This is a minibinder of 94 residues, built from five helices and modelled against a CBS domain-containing protein from Bacteria; the sequence shown may be only one domain of it. CBS domains often occur in pairs, and many bind adenine nucleotides.

Target sequence: MKIKDIMIRDVTGALASCKLADLIEILSRHKITGLPVVNNNQEVVGFISLHDIISAALPNYLEIINSDSILSEFIQLSKSLKEYSQHPAEEFMRKNIVTIDEDDNEVLAADLLIRNKIQRLPVLRDGKLVGIVTLTDICRVLMYEKK
Starting design: GETLREALERLEESADSSRAELIRRFKEVLEVAEESGADEIEEMQDFIKEMLKRNKGNKRMREVLKALALLFAIFLAENGDSDAYIKALQIVIS

In the starting model, helices 1, 4 and 5 do most of the work. Helix 1 reaches the target's 65–71 stretch, where the binder's Arg10 and Ser14 hydrogen-bond to the backbone. Helix 4 lays Ala67, Leu70, Leu71 and Ile74 against a greasy patch centred on the target's Phe74, with Leu58 and Leu77 nearby. Helix 5 runs past the target's Leu50 and Ile54, placing Ile86 by Leu27 and Ile93 by Ala21 and Leu81. Helix 2 contributes little beyond Arg19 against Leu71.

Structures and binding effects here are all computed, and however plausible they look, none has been measured. Each variant is compared with the baseline, meaning the best design so far.

Variant 1: A67F and E78A

Both mutations fall on helix 4. Ala67 sits against the target's Phe74 and Ile75, while Glu78 hydrogen-bonds to Tyr61. The variant is predicted to bind far worse than the starting design, which remains the baseline. The model no longer settles on a trustworthy docked arrangement, so there are no new contacts to read. Phenylalanine is much larger than alanine, and probably does not fit where helix 4 lies close to the target.

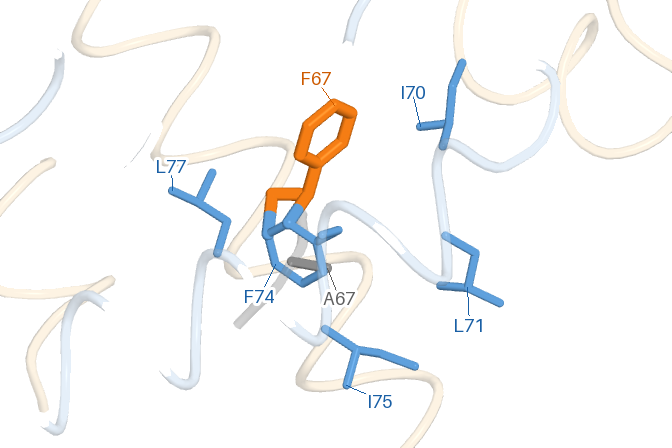
Close-up of A67F, with the old side chain in gray, the new one in orange and target residues, including Ile70, Leu71, Phe74, Ile75 and Leu77, in blue. Each close-up shows one of several predicted models, with close polar atoms joined by dashes; the text follows the consensus of the predictions, so the two can differ.

Variant 2: E2Q, R10Q and A15V

Arg10, on helix 1, hydrogen-bonds to the backbone of the target's Ile65, Asn66 and Ser67 and lies against Asn66 and Ile70. Glu2 and Ala15 only graze Asn66 and Leu71. In silico, this variant underperforms the baseline by a wide margin, and it too lacks a reliable pose. Glutamine is shorter than arginine and uncharged, so it may not hold that stretch of backbone as well.

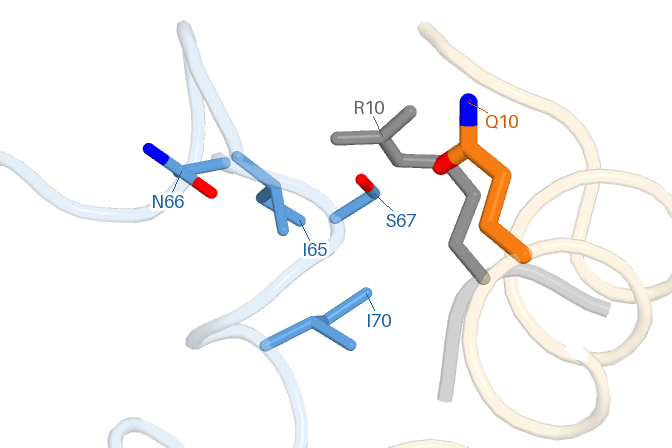
Close-up of R10Q beside the target's Ile65, Asn66, Ser67 and Ile70.

Variant 3: S14D and I93L

Ser14, on helix 1, hydrogen-bonds to the backbone of the target's Asp68 and Leu71. Ile93, near the end of helix 5, nestles among Ala21, Ile24, Leu81, Lys82 and Ser85. Together the mutations are predicted to weaken binding severely, again with no dependable placement of the binder. S14D is the likelier culprit on charge grounds, since it brings a negative side chain towards the target's Asp68, but the two changes are not separated here.

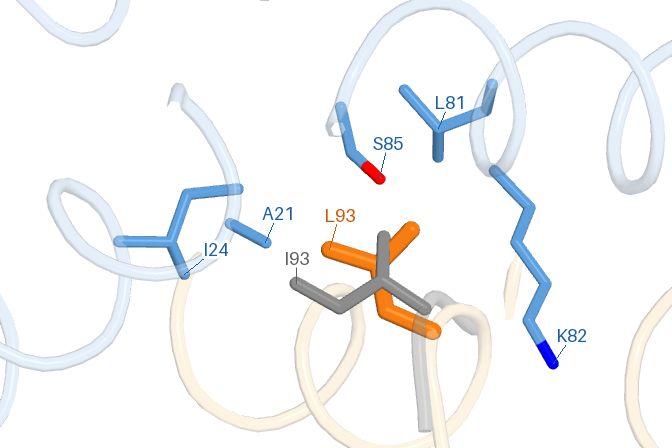
Close-up of I93L among the target's Ala21, Ile24, Leu81, Lys82 and Ser85.

Variant 4: L11I, E63H and I86E

Leu11 lies on the target's Ile70 and Leu71. Glu63, on helix 4, forms a salt bridge with Lys79 and also covers Ile75. Ile86, on helix 5, fills a space between Leu27, Ser28 and Leu50. The variant is predicted to bind far more weakly, and the docked pose is lost. I86E probably hurts, because it puts a negative charge against the greasy side chains of Leu27 and Leu50. The starting design is still the baseline.

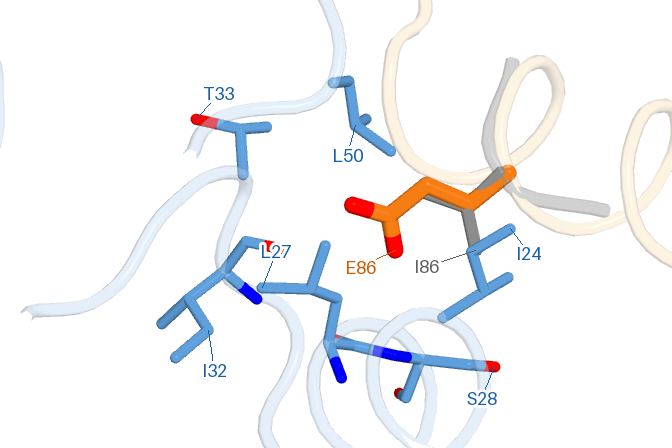
Close-up of I86E, with the variant laid onto the earlier design's pose, near the target's Ile24, Leu27, Ser28, Ile32, Thr33 and Leu50.

Variant 5: I23N, E63D, D83Q and L89V

Ile23, on helix 2, has no steady partner on the target. Glu63 pairs with Lys79 and covers Ile75, Asp83 forms a salt bridge with Lys31, and Leu89 rests on Ile54. This variant outperforms the starting design in silico, so all four mutations carry forward into a new baseline.

Asp63 keeps both of Glu63's contacts. Gln83 gives up the salt bridge but lies along Lys31 and hydrogen-bonds to the backbone of Ile32. Val89 now meets Ile24 and Leu50, and Asn23 grazes Asp68 and Leu71. Helix 2 also engages more fully: its Phe26 reaches Ile70 and Leu71, and Lys27 pairs with Asp68, while Arg10 and Leu11 on helix 1 lose contacts. The gain may come partly from burying Phe26's large nonpolar ring, though no single mutation can claim it.

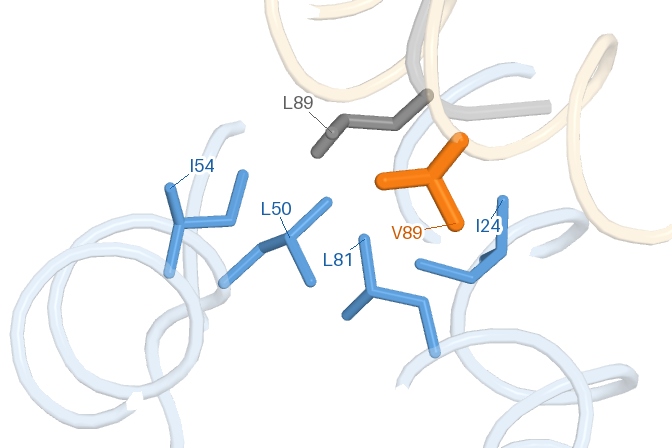
Close-up of L89V near the target's Ile24, Leu50, Ile54 and Leu81.

Variant 6: D63E and A67S

This variant restores glutamate at 63, where Asp63 pairs with the target's Lys79 and touches Ile75. It also changes Ala67, which lies on Phe74 and Ile75. It is predicted to bind worse than the baseline, so neither mutation is kept. Glu63 makes the same contacts as Asp63. Ser67 stays against Phe74 and hydrogen-bonds to the backbone of Phe74 and Ile75, yet these added bonds bring no predicted benefit. Serine's polarity may suit this nonpolar spot less well than alanine.

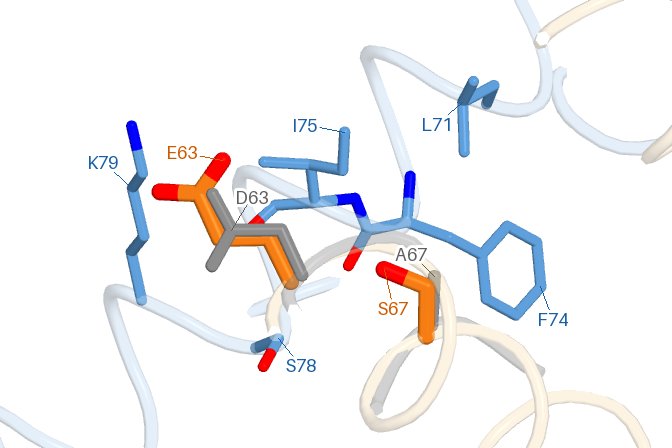
Close-up of A67S and D63E near the target's Leu71, Phe74, Ile75, Ser78 and Lys79.

Variant 7: F75I, Q83H and V92I

Phe75 lightly touches the target's Tyr61 and Ile65. Gln83 lies along Lys31 and hydrogen-bonds to the backbone of Ile32, and Val92 rests on Ser78. The variant is predicted to bind about as well as the baseline, which stays in place. Ile75 loses its light contacts. His83 covers Lys31, Ile32 and Thr33 but no longer makes the hydrogen bond, while Ile92 spreads onto Leu81 and Lys82. Asn23 picks up hydrogen bonds to the backbone of Ile70 and Leu71, but the bond from the backbone of Ser94 to Lys82 disappears. Gains and losses may simply offset each other.

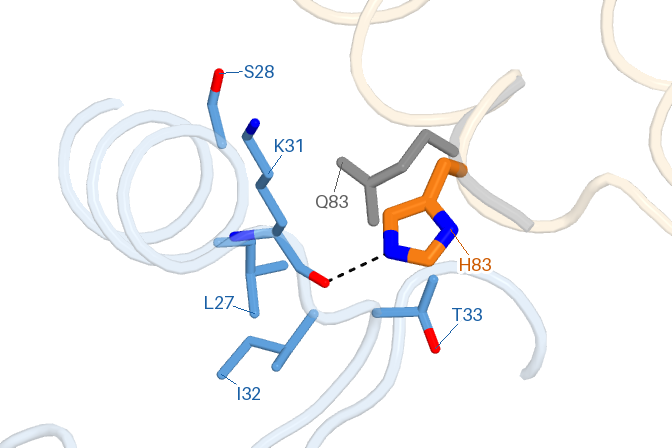
Close-up of Q83H near the target's Leu27, Ser28, Lys31, Ile32 and Thr33.

Variant 8: L65V and S82D

Leu65 has no steady contact with the target, and Ser82, early in helix 5, only brushes Thr33. The pair is predicted to strengthen binding, and both mutations join the baseline. Val65 still touches nothing steadily, whereas Asp82 settles against Thr33. Asn23 gains the same backbone hydrogen bonds to Ile70 and Leu71 as in the previous variant, where they brought no overall advantage. Meanwhile Lys27 loses its salt bridge with Asp68. A polar side chain beside a threonine is reasonable, but the contacts only partly explain the improvement.

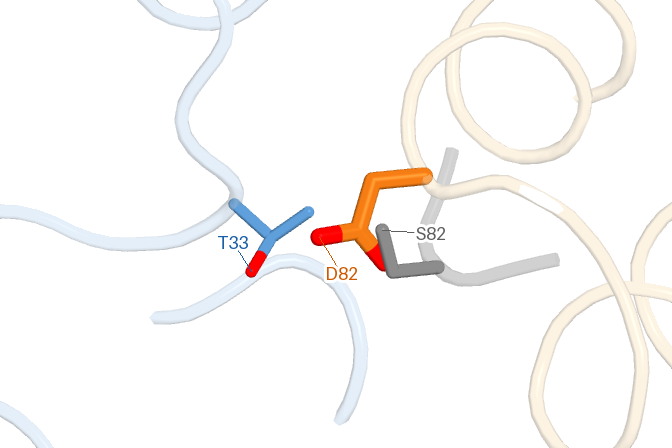
Close-up of S82D beside the target's Thr33.

Variant 9: F26I, K27I and V64K

Phe26 lies across the target's Ile70, Leu71 and Phe74, with Lys27 just grazing Ile70. Val64, on helix 4, rests on Leu71. The prediction is for far weaker binding, without a credible pose, and the baseline is unchanged. V64K would set a positive charge against a leucine, which is one plausible source of the loss; trimming the aromatic Phe26 may be another.

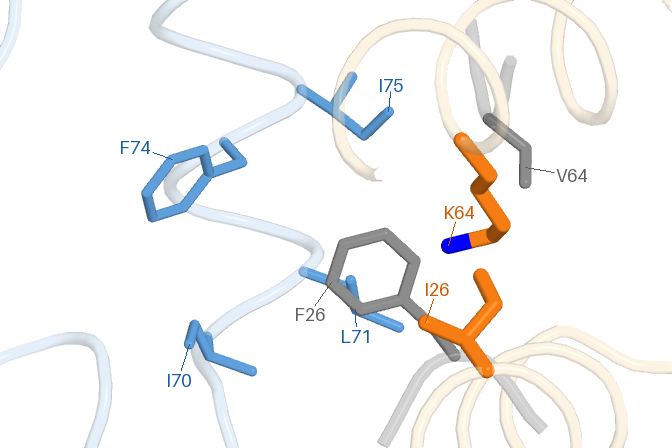
Close-up of F26I and V64K near the target's Ile70, Leu71, Phe74 and Ile75.

Variant 10: R19E, F26Q and I74A

In the current baseline Arg19 has no steady contact. Phe26 covers the target's Ile70, Leu71 and Phe74, and Ile74 sits among Leu58, Tyr61 and Phe74. The variant falls far short of the baseline in silico. Gln26 keeps only Leu71, Ala74 does little more than graze Ile65, and Asn23 loses its hydrogen bonds to the backbone of Ile70 and Leu71. Two large nonpolar side chains have been replaced by a polar one and a very small one, which probably leaves the greasy patch poorly covered.

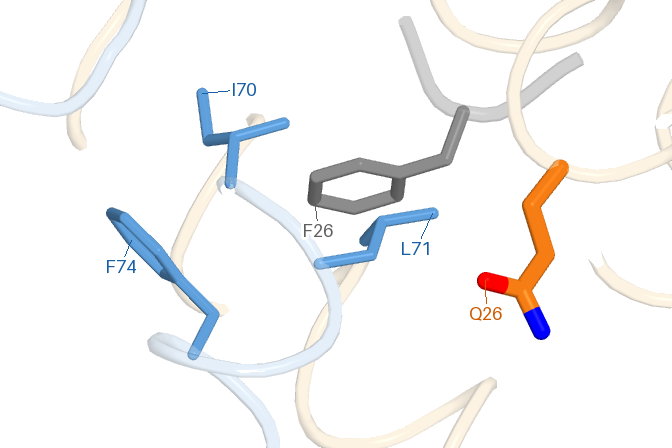
Close-up of F26Q near the target's Ile70, Leu71 and Phe74.

Variant 11: L30F and A67K

Leu30, on helix 2, rests on the target's Ile65 and Ile70, and Ala67 again faces Phe74 and Ile75. This combination is predicted to bind much more weakly, and its docking cannot be trusted. Lysine is both longer than alanine and charged, so it is a likely misfit against Phe74 and Ile75. Whether L30F also does harm cannot be told from this pair.

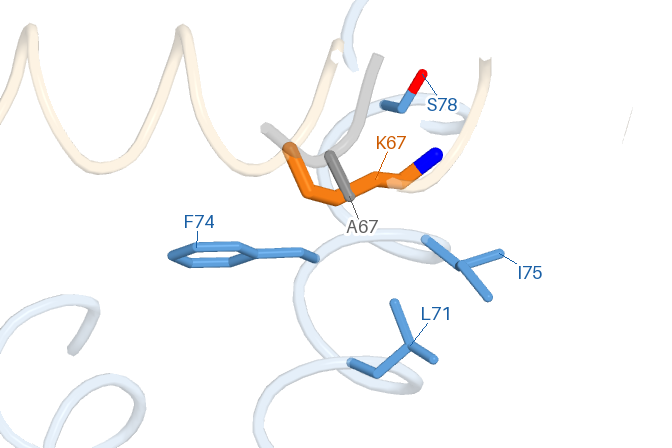
Close-up of A67K near the target's Leu71, Phe74, Ile75 and Ser78.

Variant 12: R19F, E34M, V64Y and I93L

Arg19 and Glu34 have no steady contact with the target. Val64 rests on Leu71, and Ile93 sits among Ala21, Leu81, Lys82 and Ser85. Binding is predicted to be far worse, even though many contacts survive. Tyr64 covers Leu71 and Ile75. Leu93 keeps Lys82 and Ser85 and reaches Ile24, but gives up Ala21 and Leu81. Asn23 loses its hydrogen bonds to the backbone of Asp68 and Ile70. These shifts do not clearly account for so large a drop.

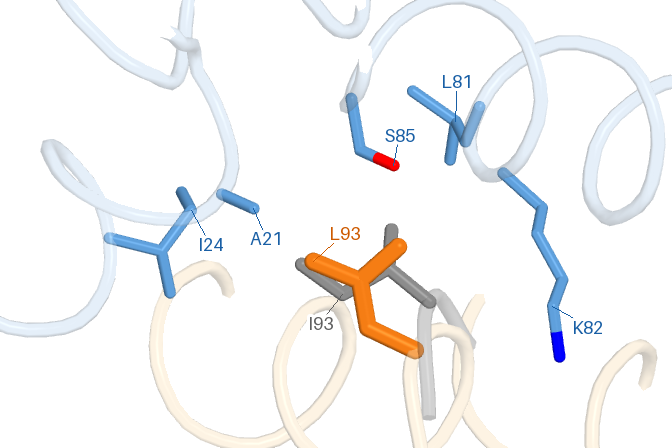
Close-up of I93L among the target's Ala21, Ile24, Leu81, Lys82 and Ser85.

Variant 13: K66H, I74V and Y85S

Lys66, on helix 4, sits close to the target's Lys82, a pairing of like charges. Ile74 covers Leu58, Tyr61 and Phe74, and Tyr85, on helix 5, lies against Leu50 and Ile54. The variant is predicted to bind more tightly than the baseline, and all three mutations are carried forward.

His66 merely grazes Ser78 and Lys82. Val74 keeps Leu58 and Tyr61, and Ser85 keeps Leu50. Nearby, Asp82 now touches Leu50, Gln83 hydrogen-bonds to the backbone of Ile32, and Val89 moves onto Ile24. Easing the repulsion between Lys66 and Lys82 is a sensible partial explanation, but the three changes are not tested apart.

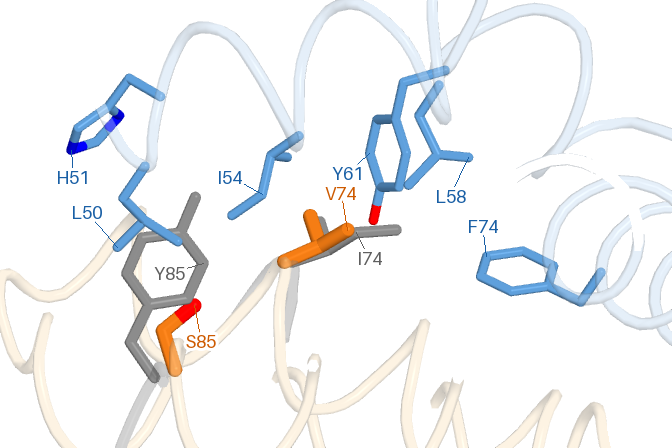
Close-up of I74V and Y85S near the target's Leu50, His51, Ile54, Leu58, Tyr61 and Phe74.

Variant 14: R19V, V89R and S94E

Arg19 has no steady contact, Val89 rests on the target's Ile24, and the backbone of Ser94 hydrogen-bonds to Lys82. The variant underperforms badly in silico, and no reliable pose emerges. V89R is the natural suspect, since it swaps a small nonpolar side chain for a long, charged one beside an isoleucine.

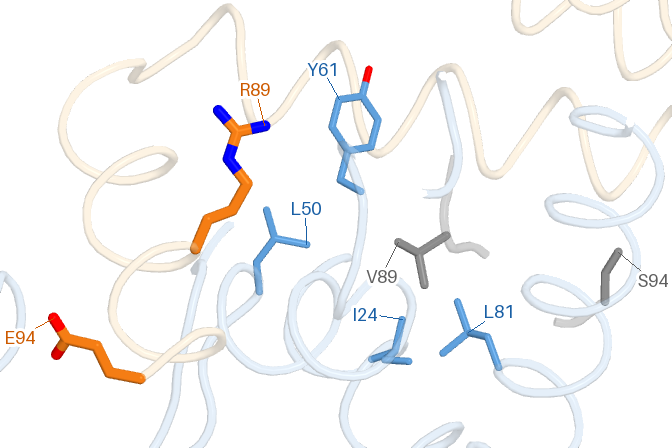
Close-up of V89R and S94E, with the variant laid onto the earlier design's pose, near the target's Ile24, Leu50, Tyr61 and Leu81.

Variant 15: F26I, L70I, V74Y and F75L

Phe26 covers the target's Ile70, Leu71 and Phe74. Leu70 sits among Leu58, Phe74, Leu77 and Ser78, Val74 meets Leu58 and Tyr61, and Phe75 grazes Tyr61. These mutations are predicted to weaken binding greatly, so the baseline holds. Ile26 loses Phe74, while Ile70, Tyr74 and Leu75 keep the contacts of the residues they replace. The salt bridge between Asp63 and Lys79 is gone. That loss may contribute, but the contacts alone do not explain the size of the fall.

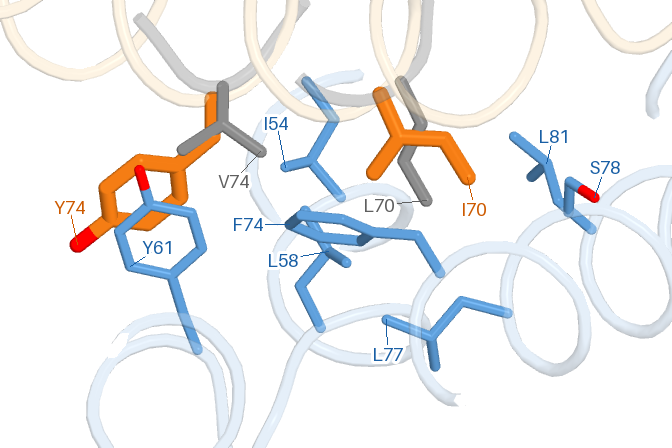
Close-up of L70I and V74Y near the target's Ile54, Leu58, Tyr61, Phe74, Leu77, Ser78 and Leu81.

Variant 16: K27H, L30N, A73G and Q90P

Lys27 grazes the target's Ile70, Leu30 rests on Ile65 and Ile70, and Ala73 brushes Ile54. Gln90, on helix 5, hydrogen-bonds to Glu25 and Ser28. The variant is predicted to bind far worse, with its docked position lost. Proline and glycine both disfavour helix, so the binder's own fold may suffer along with its contacts.

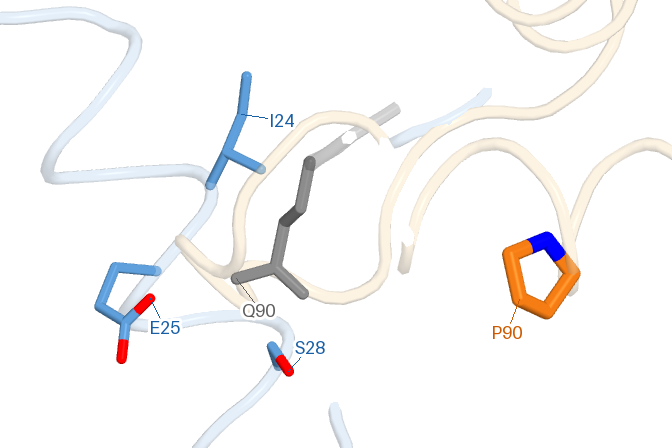
Close-up of Q90P, with the variant laid onto the earlier design's pose, near the target's Ile24, Glu25 and Ser28.

Variant 17: F26L, L70Q and A73I

Phe26 and Leu70 both cover the target's greasy patch around Phe74, and Ala73 brushes Ile54. Predicted binding drops sharply. Leu26 loses Leu71 but keeps Ile70 and Phe74. Gln70 hydrogen-bonds to the backbone of Leu77 and Leu81 but gives up Phe74, and Ile73 settles on Ile54. Asp63 also loses its salt bridge with Lys79. Putting a polar glutamine where leucine met nonpolar side chains is a probable cost, one that the new hydrogen bonds do not appear to repay.

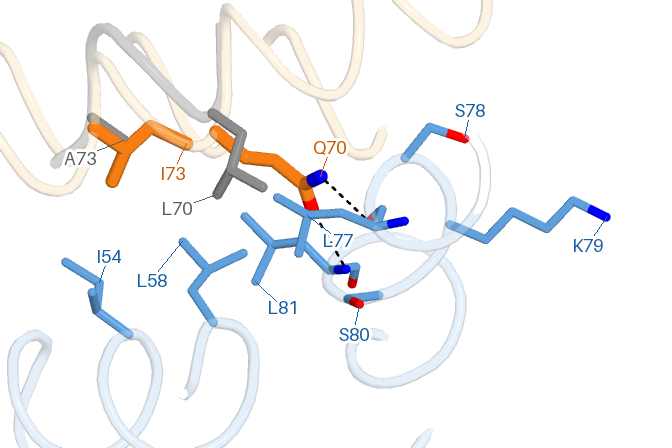
Close-up of L70Q and A73I near the target's Ile54, Leu58, Leu77, Ser78, Lys79, Ser80 and Leu81.

Variant 18: D82S, Q83D, S85F and A88F

Asp82 touches the target's Thr33 and Leu50. Gln83 lies along Lys31 and hydrogen-bonds to the backbone of Ile32, Ser85 rests on Leu50, and Ala88 has no steady contact. The variant is predicted to bind worse than the baseline. Ser82 only skims Thr33. Asp83 regains a salt bridge with Lys31 but loses the hydrogen bond to Ile32, and Phe85 spreads over Thr33, Leu50, His51 and Ile54. The bulky Phe85 touches more of the target without a predicted benefit, perhaps because it crowds helix 5.

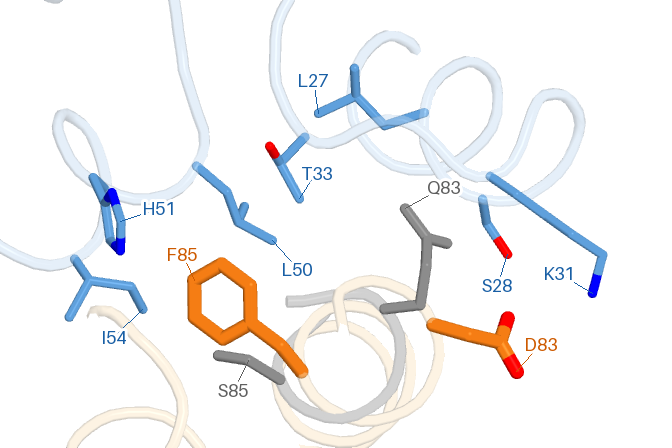
Close-up of Q83D and S85F near the target's Leu27, Ser28, Lys31, Thr33, Leu50, His51 and Ile54.

The best design

The best design overall is the variant with K66H, I74V and Y85S, built on the earlier I23N, E63D, D83Q, L89V, L65V and S82D. It is predicted to bind far better than the starting design, and its modelled interface is confident.

Final design: GETLREALERLEESADSSRAELNRRFKEVLEVAEESGADEIEEMQDFIKEMLKRNKGNKRMRDVVHALALLFAVFLAENGDDQASIKAVQIVIS

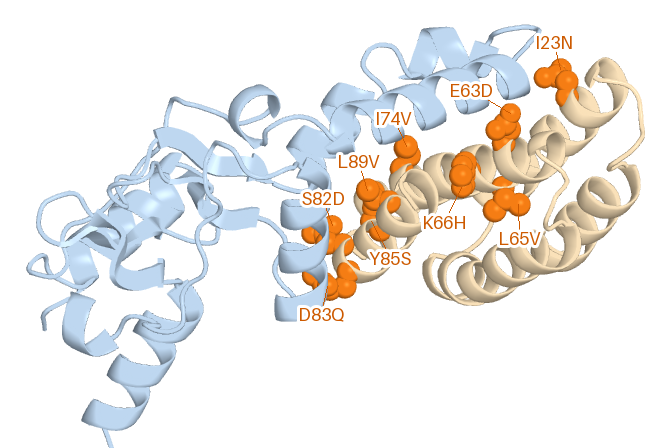
The whole final complex, with the target in pale blue, the binder in pale orange and the side chains that differ from the start shown as orange spheres.

What this target wants from a binder

Every variant carries at least two mutations, so these lessons describe what the predictions favor, not proven effects of single residues.

The core is the nonpolar patch around the target's Leu58, Ile70, Leu71, Phe74 and Leu77. The predictions favor a phenylalanine at binder position 26, leucine at 70 and a mid-sized nonpolar residue at 74, where valine sits in the best design and alanine and tyrosine both appear in losing variants. Position 67 seems to want alanine: phenylalanine, serine and lysine all come with weaker predictions. Valine at 64 and leucine at 30 also belong to the best design, and none of the replacements tried there helps.

Along helix 5, the target's Ile24, Leu27, Leu50 and Leu81 favor modest nonpolar side chains: isoleucine at 86 and 93, and valine at 89. Serine at 85 fares better than a large aromatic, in the company tested.

Polar groups pay at the edges. Asp63 pairs with the target's Lys79, Gln83 suits the loop at Lys31 and Ile32, Asp82 sits by Thr33, and Asn23 hydrogen-bonds to the backbone from Asp68 to Leu71. Gln90 bonds to Glu25 and Ser28.

What to avoid is charge facing the greasy patches, bulk where the helices lie close, a positive side chain near the target's Lys82, and proline within helix 5. Extra contacts or hydrogen bonds are not a reliable guide by themselves, since several losing variants gain them.